Substitutions in a minibinder against UPF0235 protein A4R35_16005

The target is UPF0235 protein A4R35_16005 from Thermogemmatispora.

Target sequence: MLRIQVRVTPGSRREALEWDGSSLRAWVRAPAREGEANAALIALVARHLGIKRYQVSIVHGAAAREKVLALEGLTLEEVQRRLGHTP

Starting binder sequence: SPLLSPEEAMSIARQNAKVMVEEGAEDPERTVRKILENMNLTDEMKEIYFPEFMRLVREYAAQ

A model of the two together, with the target as the first chain:
Amino acid sequence: MLRIQVRVTPGSRREALEWDGSSLRAWVRAPAREGEANAALIALVARHLGIKRYQVSIVHGAAAREKVLALEGLTLEEVQRRLGHTP
Amino acid sequence: SPLLSPEEAMSIARQNAKVMVEEGAEDPERTVRKILENMNLTDEMKEIYFPEFMRLVREYAAQ
């Protein structure tokens, strides 16, 4: 699986995902309650990548804003293509 | 990264089990193995957590 770092901002007024070429920043509307924000993060990432939610796993930092995701079925090149170049 | 605590590892397992059931993962056993391989755990802990993780998947599936 491909591992990617993400920084999550819960309780946001907007839903957004930004890719800088190596890591993600995510804004989710769900509150900072771990289970709710994490579920929203997984759904947001899966939607932007066009994969199933079970292909996105949190493997580190479940209770932290800085997390590690593991992605099944995508290479880094594929992620860069699907998320675009948002430097 | 430091090794995951048992509590953090099980929290991750519960969350992933719920998602796998909700999305209808085609091969849950294989998905669980891949998730465990990407968690910062010893090989011994991966062997201990595999049956627990699969139990959570089955429990959510029965709901």

Every structure and binding effect described here is a computational prediction, not a measurement.

1. The starting binder is the first parent sequence. Its I12, in helix 1, and M39, in a loop, both rest against target V59. Does combining I12V and M39F damage the interface? Prediction: Yes, binding likely suffers, and the parent sequence stays. The variant has no reliably modelled position on the target. Shrinking one side chain while enlarging the other may spoil the fit around target V59, but neither substitution can be blamed alone.

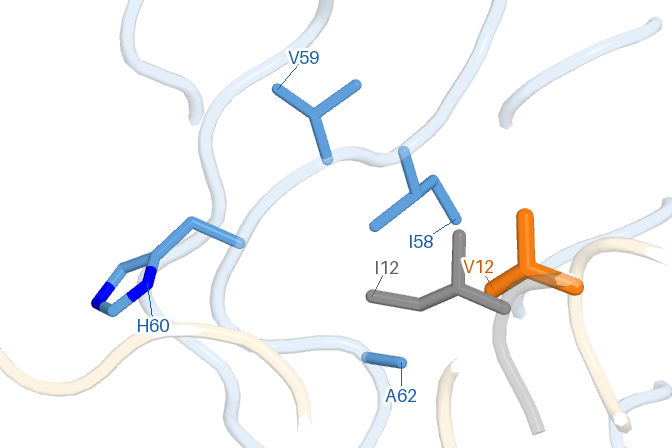
Binder I12V near target I58, V59, H60 and A62, with the old side chain gray, the new one orange and target residues blue. Each close-up shows one of several predicted models, with close polar atoms joined by dashes; the text goes by what most predictions agree on, which may be fewer bonds.

2. Binder G24 sits in a loop and only grazes target Y54. Does G24Y leave the target bound more firmly? Prediction: No, less firmly, so glycine stays. The modelled complex is too uncertain to supply new contacts. Glycine permits backbone angles that tyrosine adopts poorly, so the loop may need it to turn.

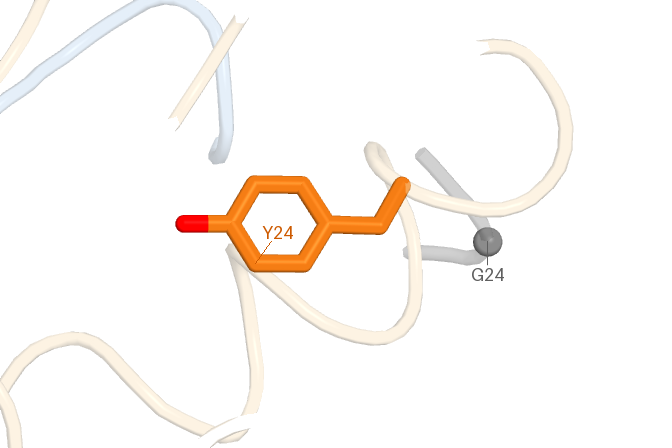
Binder G24Y, overlaid on the parent's pose, with no target residue near enough to draw.

3. Binder E23, in helix 1, lies against target R53 and Y54 and forms a salt bridge with that arginine, while binder M39 touches target V59. What is the call on E23K with M39R: keep, cut or indifferent? Prediction: Cut; binding is expected to worsen greatly. No dependable bound arrangement emerges. Lysine may repel target R53, and arginine may sit badly beside nonpolar target V59, but the two effects cannot be separated.

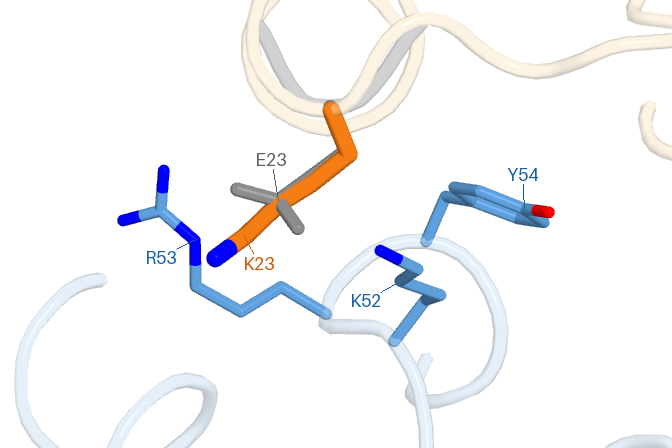
Binder E23K, overlaid on the parent's pose, beside target K52, R53 and Y54.

4. Binder E23 pairs with target R53, and binder K34, in helix 2, contacts target M1 and makes a salt bridge to target E72. Does E23L with K34R affect binding? Prediction: It seems to; computed binding weakens sharply, and both are dropped. The binder cannot be placed with confidence. Arginine preserves the charge at position 34 whereas leucine removes it at 23, making E23L the likelier cause, though it is not tested alone.

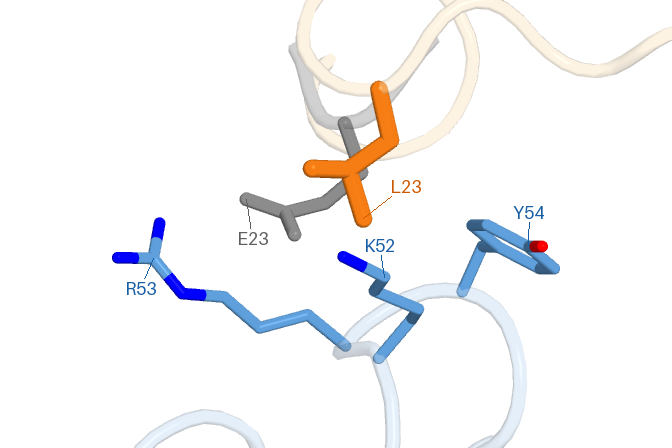
Binder E23L with target K52, R53 and Y54.

5. E23D shortens the acidic binder side chain that meets target R53 and Y54 by one carbon. What is the verdict? Prediction: Favorable; modelled binding improves, and this variant becomes the parent sequence. Binder D23 retains the packing and salt bridge, and adds hydrogen bonds to the backbone of target R53 and Y54. The shorter reach apparently lets one carboxylate engage both the backbone and the positive charge.

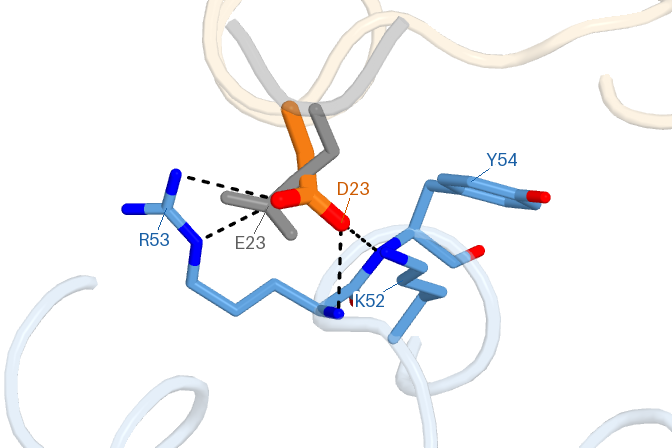
Binder E23D with target K52, R53 and Y54.

6. Binder N38, in helix 2, sits against target M1 and A70. Does N38L damage the interface? Prediction: Yes, binding likely suffers badly, so asparagine remains. There is no trustworthy bound structure to inspect. In the starting complex this asparagine also hydrogen-bonds to target R3, suggesting that the site favors a polar group that leucine lacks.

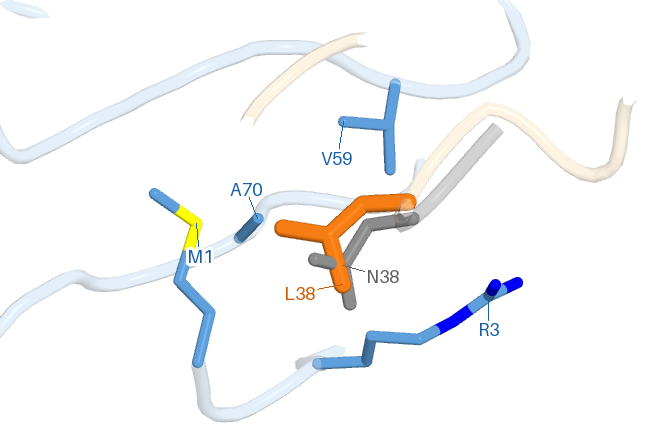
Binder N38L among target M1, R3, V59 and A70.

7. Binder D23 holds the backbone of target R53 and Y54 and pairs with the arginine's charge. Does D23Q leave the target bound more firmly than the parent sequence does? Prediction: No, less firmly, and aspartate is retained. Glutamine still touches both target residues but loses the salt bridge and backbone hydrogen bonds. Being longer and neutral, it probably lacks both the geometry and the charge that suit this spot.

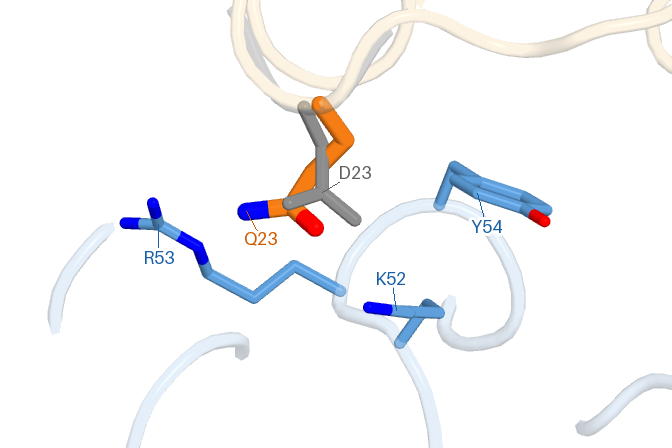
Binder D23Q with target K52, R53 and Y54.

8. Binder I12 makes a nonpolar contact with target V59. Is I12W one to keep, one to cut, or indifferent? Prediction: Cut; computed binding worsens. The variant's placement is unresolved, so its contacts are unknown. Tryptophan's large ring system may be too bulky for the space that isoleucine occupies against the target strand.

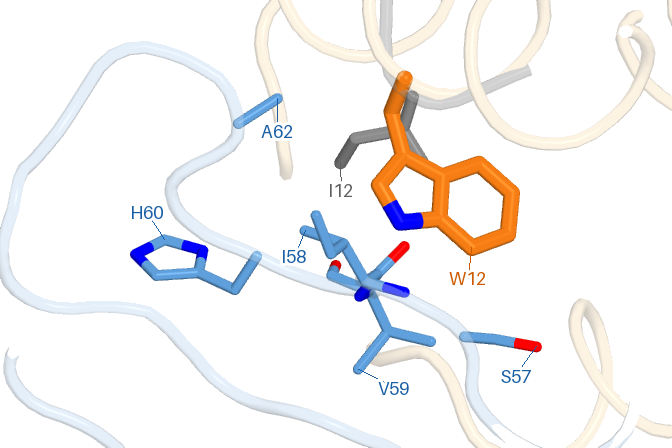
Binder I12W, overlaid on the parent's pose, near target S57, I58, V59, H60 and A62.

9. Binder Q15, in helix 1, leans on N38 in a helix of the target. Does Q15I affect binding? Prediction: It seems to; modelled binding improves greatly, and Q15I joins E23D in the parent sequence. Isoleucine touches the same target residue, so the contacts alone do not explain the gain. A less flexible, nonpolar side chain may be easier to bury here than glutamine's amide.

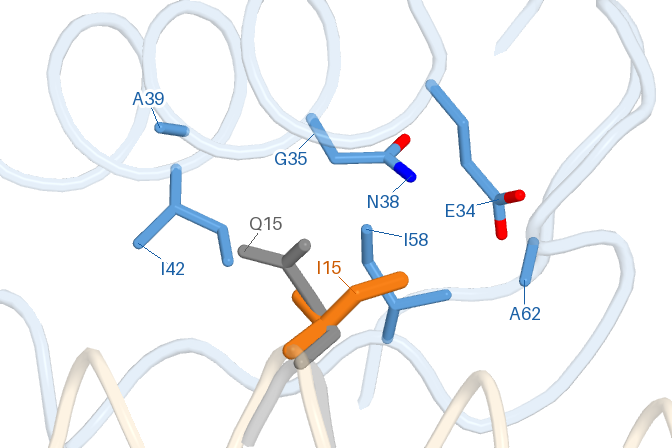
Binder Q15I with target N38 and nearby target residues, including E34, I42 and I58.

10. Binder S11, in helix 1, hydrogen-bonds to target E34, while binder E26, in a loop, has no consistent target contact. What is the verdict on S11A with E26P? Prediction: Favorable; binding is expected to improve, and both enter the parent sequence. Binder A11 gives up the hydrogen bond and just brushes target A62, binder P26 settles against target Y54, and binder L4 loses its packing against target H60. Alanine may steady the helix while proline stiffens the loop and covers the aromatic ring, but neither earns separate credit.

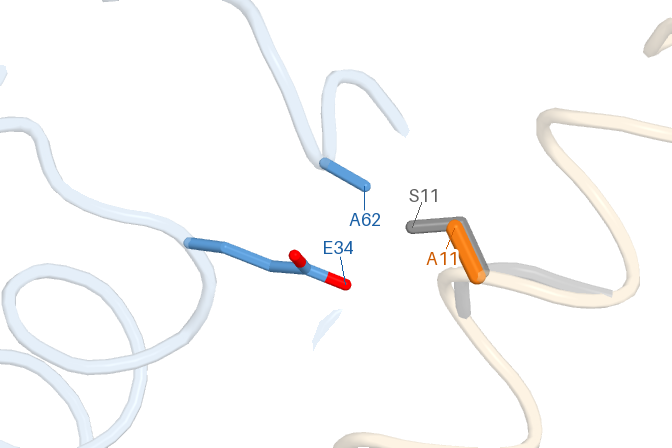
Binder S11A with target E34 and A62.

11. Binder E8, in helix 1, hydrogen-bonds to the backbone of target G61 and A62, and binder K34 lies along target M1 and E72. Does E8H with K34L damage the interface? Prediction: Yes, binding likely suffers, and neither is carried forward. Leucine preserves the packing that lysine made, whereas histidine finds no stable partner. That points toward the lost backbone bonds, although a contribution from K34L cannot be excluded.

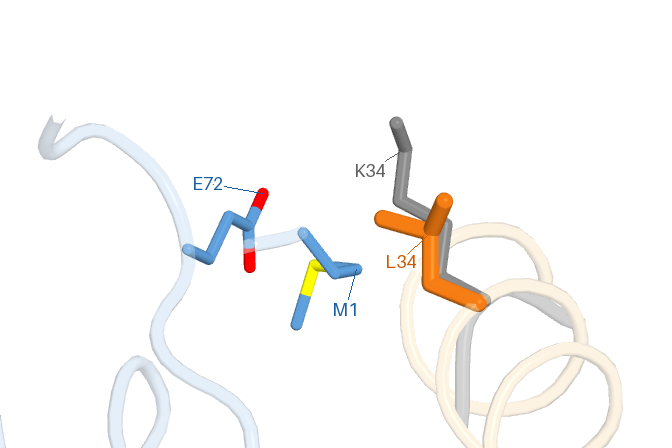
Binder K34L with target M1 and E72.

12. E8I puts a branched nonpolar residue in place of the binder glutamate that bonds to target G61 and A62. Is the target then held more firmly? Prediction: No, much less firmly, so glutamate stays. Isoleucine makes no lasting target contact, although binder N38 gains one with target V59. The likely cost is that a hydrocarbon side chain cannot accept hydrogen bonds from the target loop.

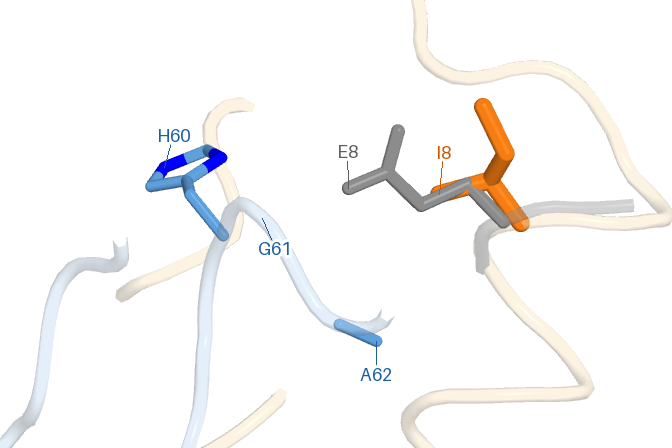
Binder E8I with target H60, G61 and A62.

13. E8F replaces that same glutamate, the partner of target G61 and A62, with an aromatic residue. Keep, cut or indifferent? Prediction: Cut; computed binding is far weaker. Phenylalanine does not steadily engage the target. Binder N38 again picks up target V59, while binder K34 loses target E72. With all three replacements at position 8 losing contact, hydrogen bonding by the carboxylate appears to matter more than bulk.

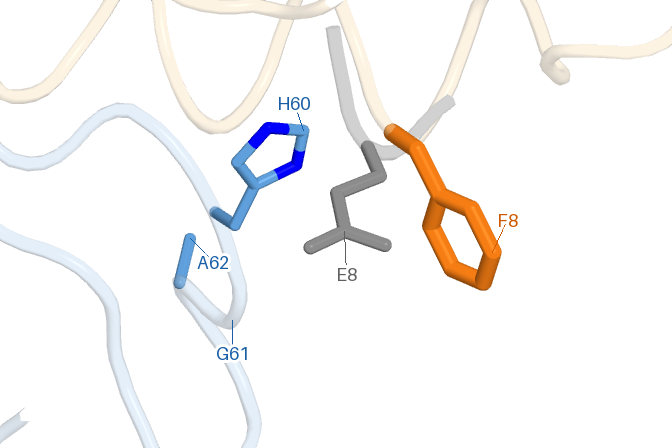
Binder E8F with target H60, G61 and A62.

14. Binder R30, in helix 2, forms a salt bridge with target E72. Does R30Y affect binding? Prediction: It does not appear to, and the parent sequence is unchanged. Tyrosine only skims target E72, and binder K34 also loses its packing there, while binder L4 regains target H60. The salt bridge may contribute little, as is common for pairs exposed to water, or the regained contact may offset its loss.

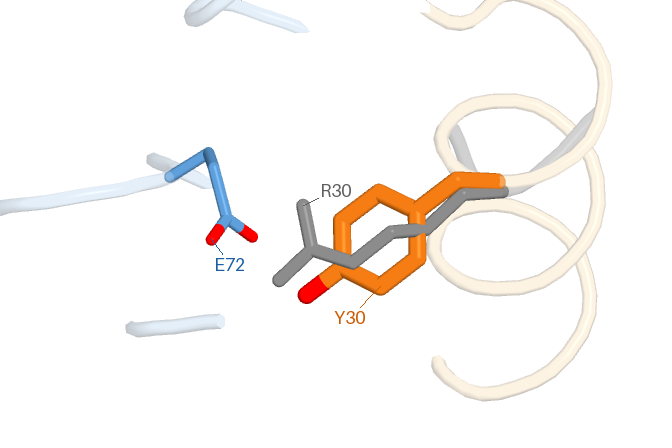
Binder R30Y with target E72.

15. Binder L4, in the loop before helix 1, has only glancing contact with target V59 and H60. What is the verdict on L4M? Prediction: Neutral; modelled binding is about the same, and leucine stays. Methionine rests against target H60, and binder N38 gains contact with target V59. These additions seem too minor to matter, so more contact need not mean better predicted binding.

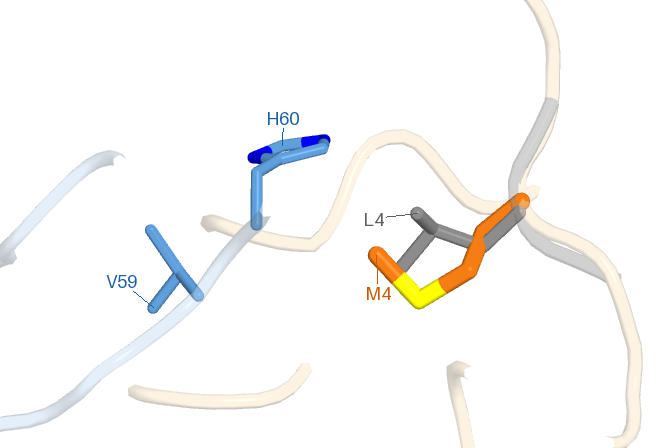
Binder L4M with target V59 and H60.

16. Binder I35, in helix 2, presses against target S57, and binder N40, in a loop, has no regular partner. Does I35N with N40P damage the interface? Prediction: Yes, binding likely suffers, and both are set aside. Binder N35 hydrogen-bonds to target S57 and touches target M1 and V59. Binder P40 and L4 meet target H60, and binder I12 reaches target I58 and A62, but binder K34 and N38 lose target E72 and A70, respectively. Burying a polar amide or constraining the loop with proline could each outweigh the added contacts.

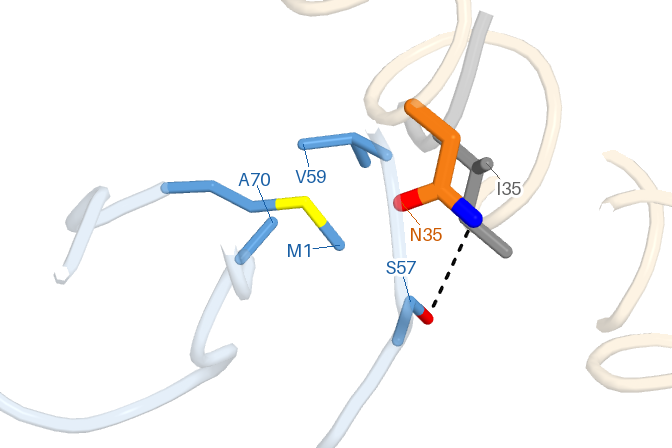
Binder I35N among target M1, S57, V59 and A70.

17. Binder I35 contacts target S57, while binder N38 now sits against target M1, R3 and A70 and hydrogen-bonds to that arginine. Does I35T with N38Y leave the target bound more firmly? Prediction: No, less firmly, so the parent sequence stands. Threonine hydrogen-bonds to target S57. Binder Y38 extends the packing to target V59, hydrogen-bonds to the backbone of target M1, and bonds through its own backbone to target R3. Binder L4 and I12 gain target H60 and I58, respectively, while binder K34 loses target E72. These contacts do not readily explain the decline, though a polar residue at position 35 is again a possible cause.

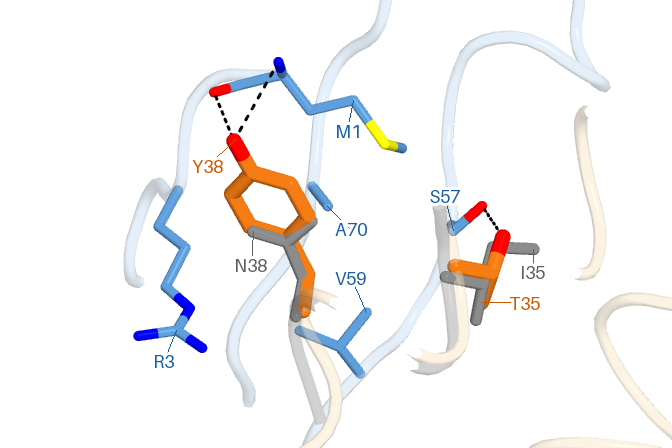
Binder N38Y and I35T among target M1, R3, S57, V59 and A70.

18. Binder N16, in helix 1, touches target S57 and hydrogen-bonds to the backbone of target I58. What is the call on N16I: keep, cut or indifferent? Prediction: Cut; binding is expected to fall steeply. Isoleucine still meets target S57 but cannot make the hydrogen bond. Binder I12 trades target V59 for I58 and A62, binder V19 loses target I42, and binder E8 gains packing against target A62 but loses its bond to target G61. The asparagine probably helps align the whole helix along the target strand.

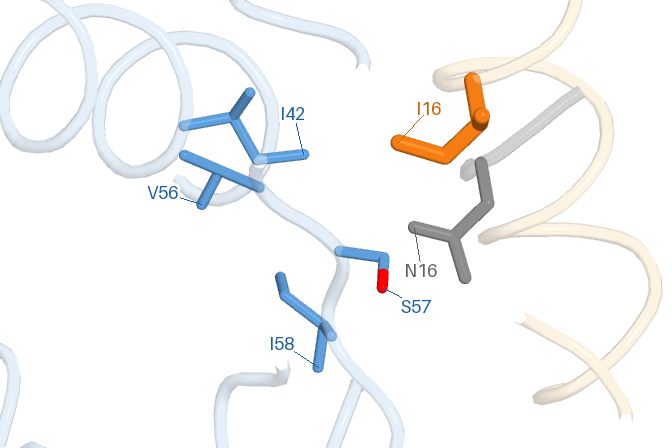
Binder N16I with target I42, V56, S57 and I58.

The best design overall carries S11A, Q15I, E23D and E26P. It is predicted to bind far better than the starting binder, with a confidently modelled interface.

Final binder sequence: SPLLSPEEAMAIARINAKVMVEDGAPDPERTVRKILENMNLTDEMKEIYFPEFMRLVREYAAQ

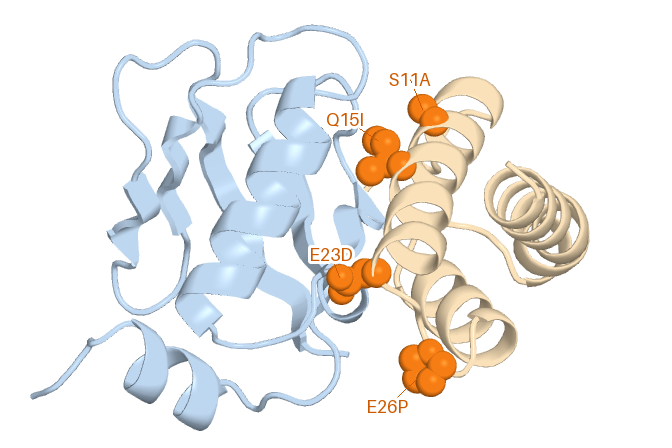
The whole final complex, with the target pale blue, the binder pale orange and side chains that differ from the start as orange spheres.

Against this target, the predictions favor a helix 1 whose polar side chains grip the target's backbone: binder E8 at target G61 and A62, binder N16 at target I58, and binder D23 at target R53 and Y54. At position 23, a short acid does best among the residues tried, reaching the backbone while pairing with the arginine.

Between these anchors, the predictions favor medium-sized nonpolar side chains, especially binder I15 against target N38, along with binder I12 against target V59. Binder V19 covers target I42 and R53 but is never varied. Binder A11 and P26 are favored as a pair, and glycine is preferred to tyrosine at binder position 24.

Around helix 2, the predictions favor binder N38 over leucine beside target M1, R3 and A70. Nonpolar binder I35 and M39, against target S57 and V59, also look worth retaining, though the evidence comes only from paired substitutions. Binder positions 4 and 30 tolerate the replacements tried. The changes to avoid, by these predictions, are nonpolar residues at binder positions 8 and 16, loss of the negative charge at 23, tryptophan at 12 and leucine at 38.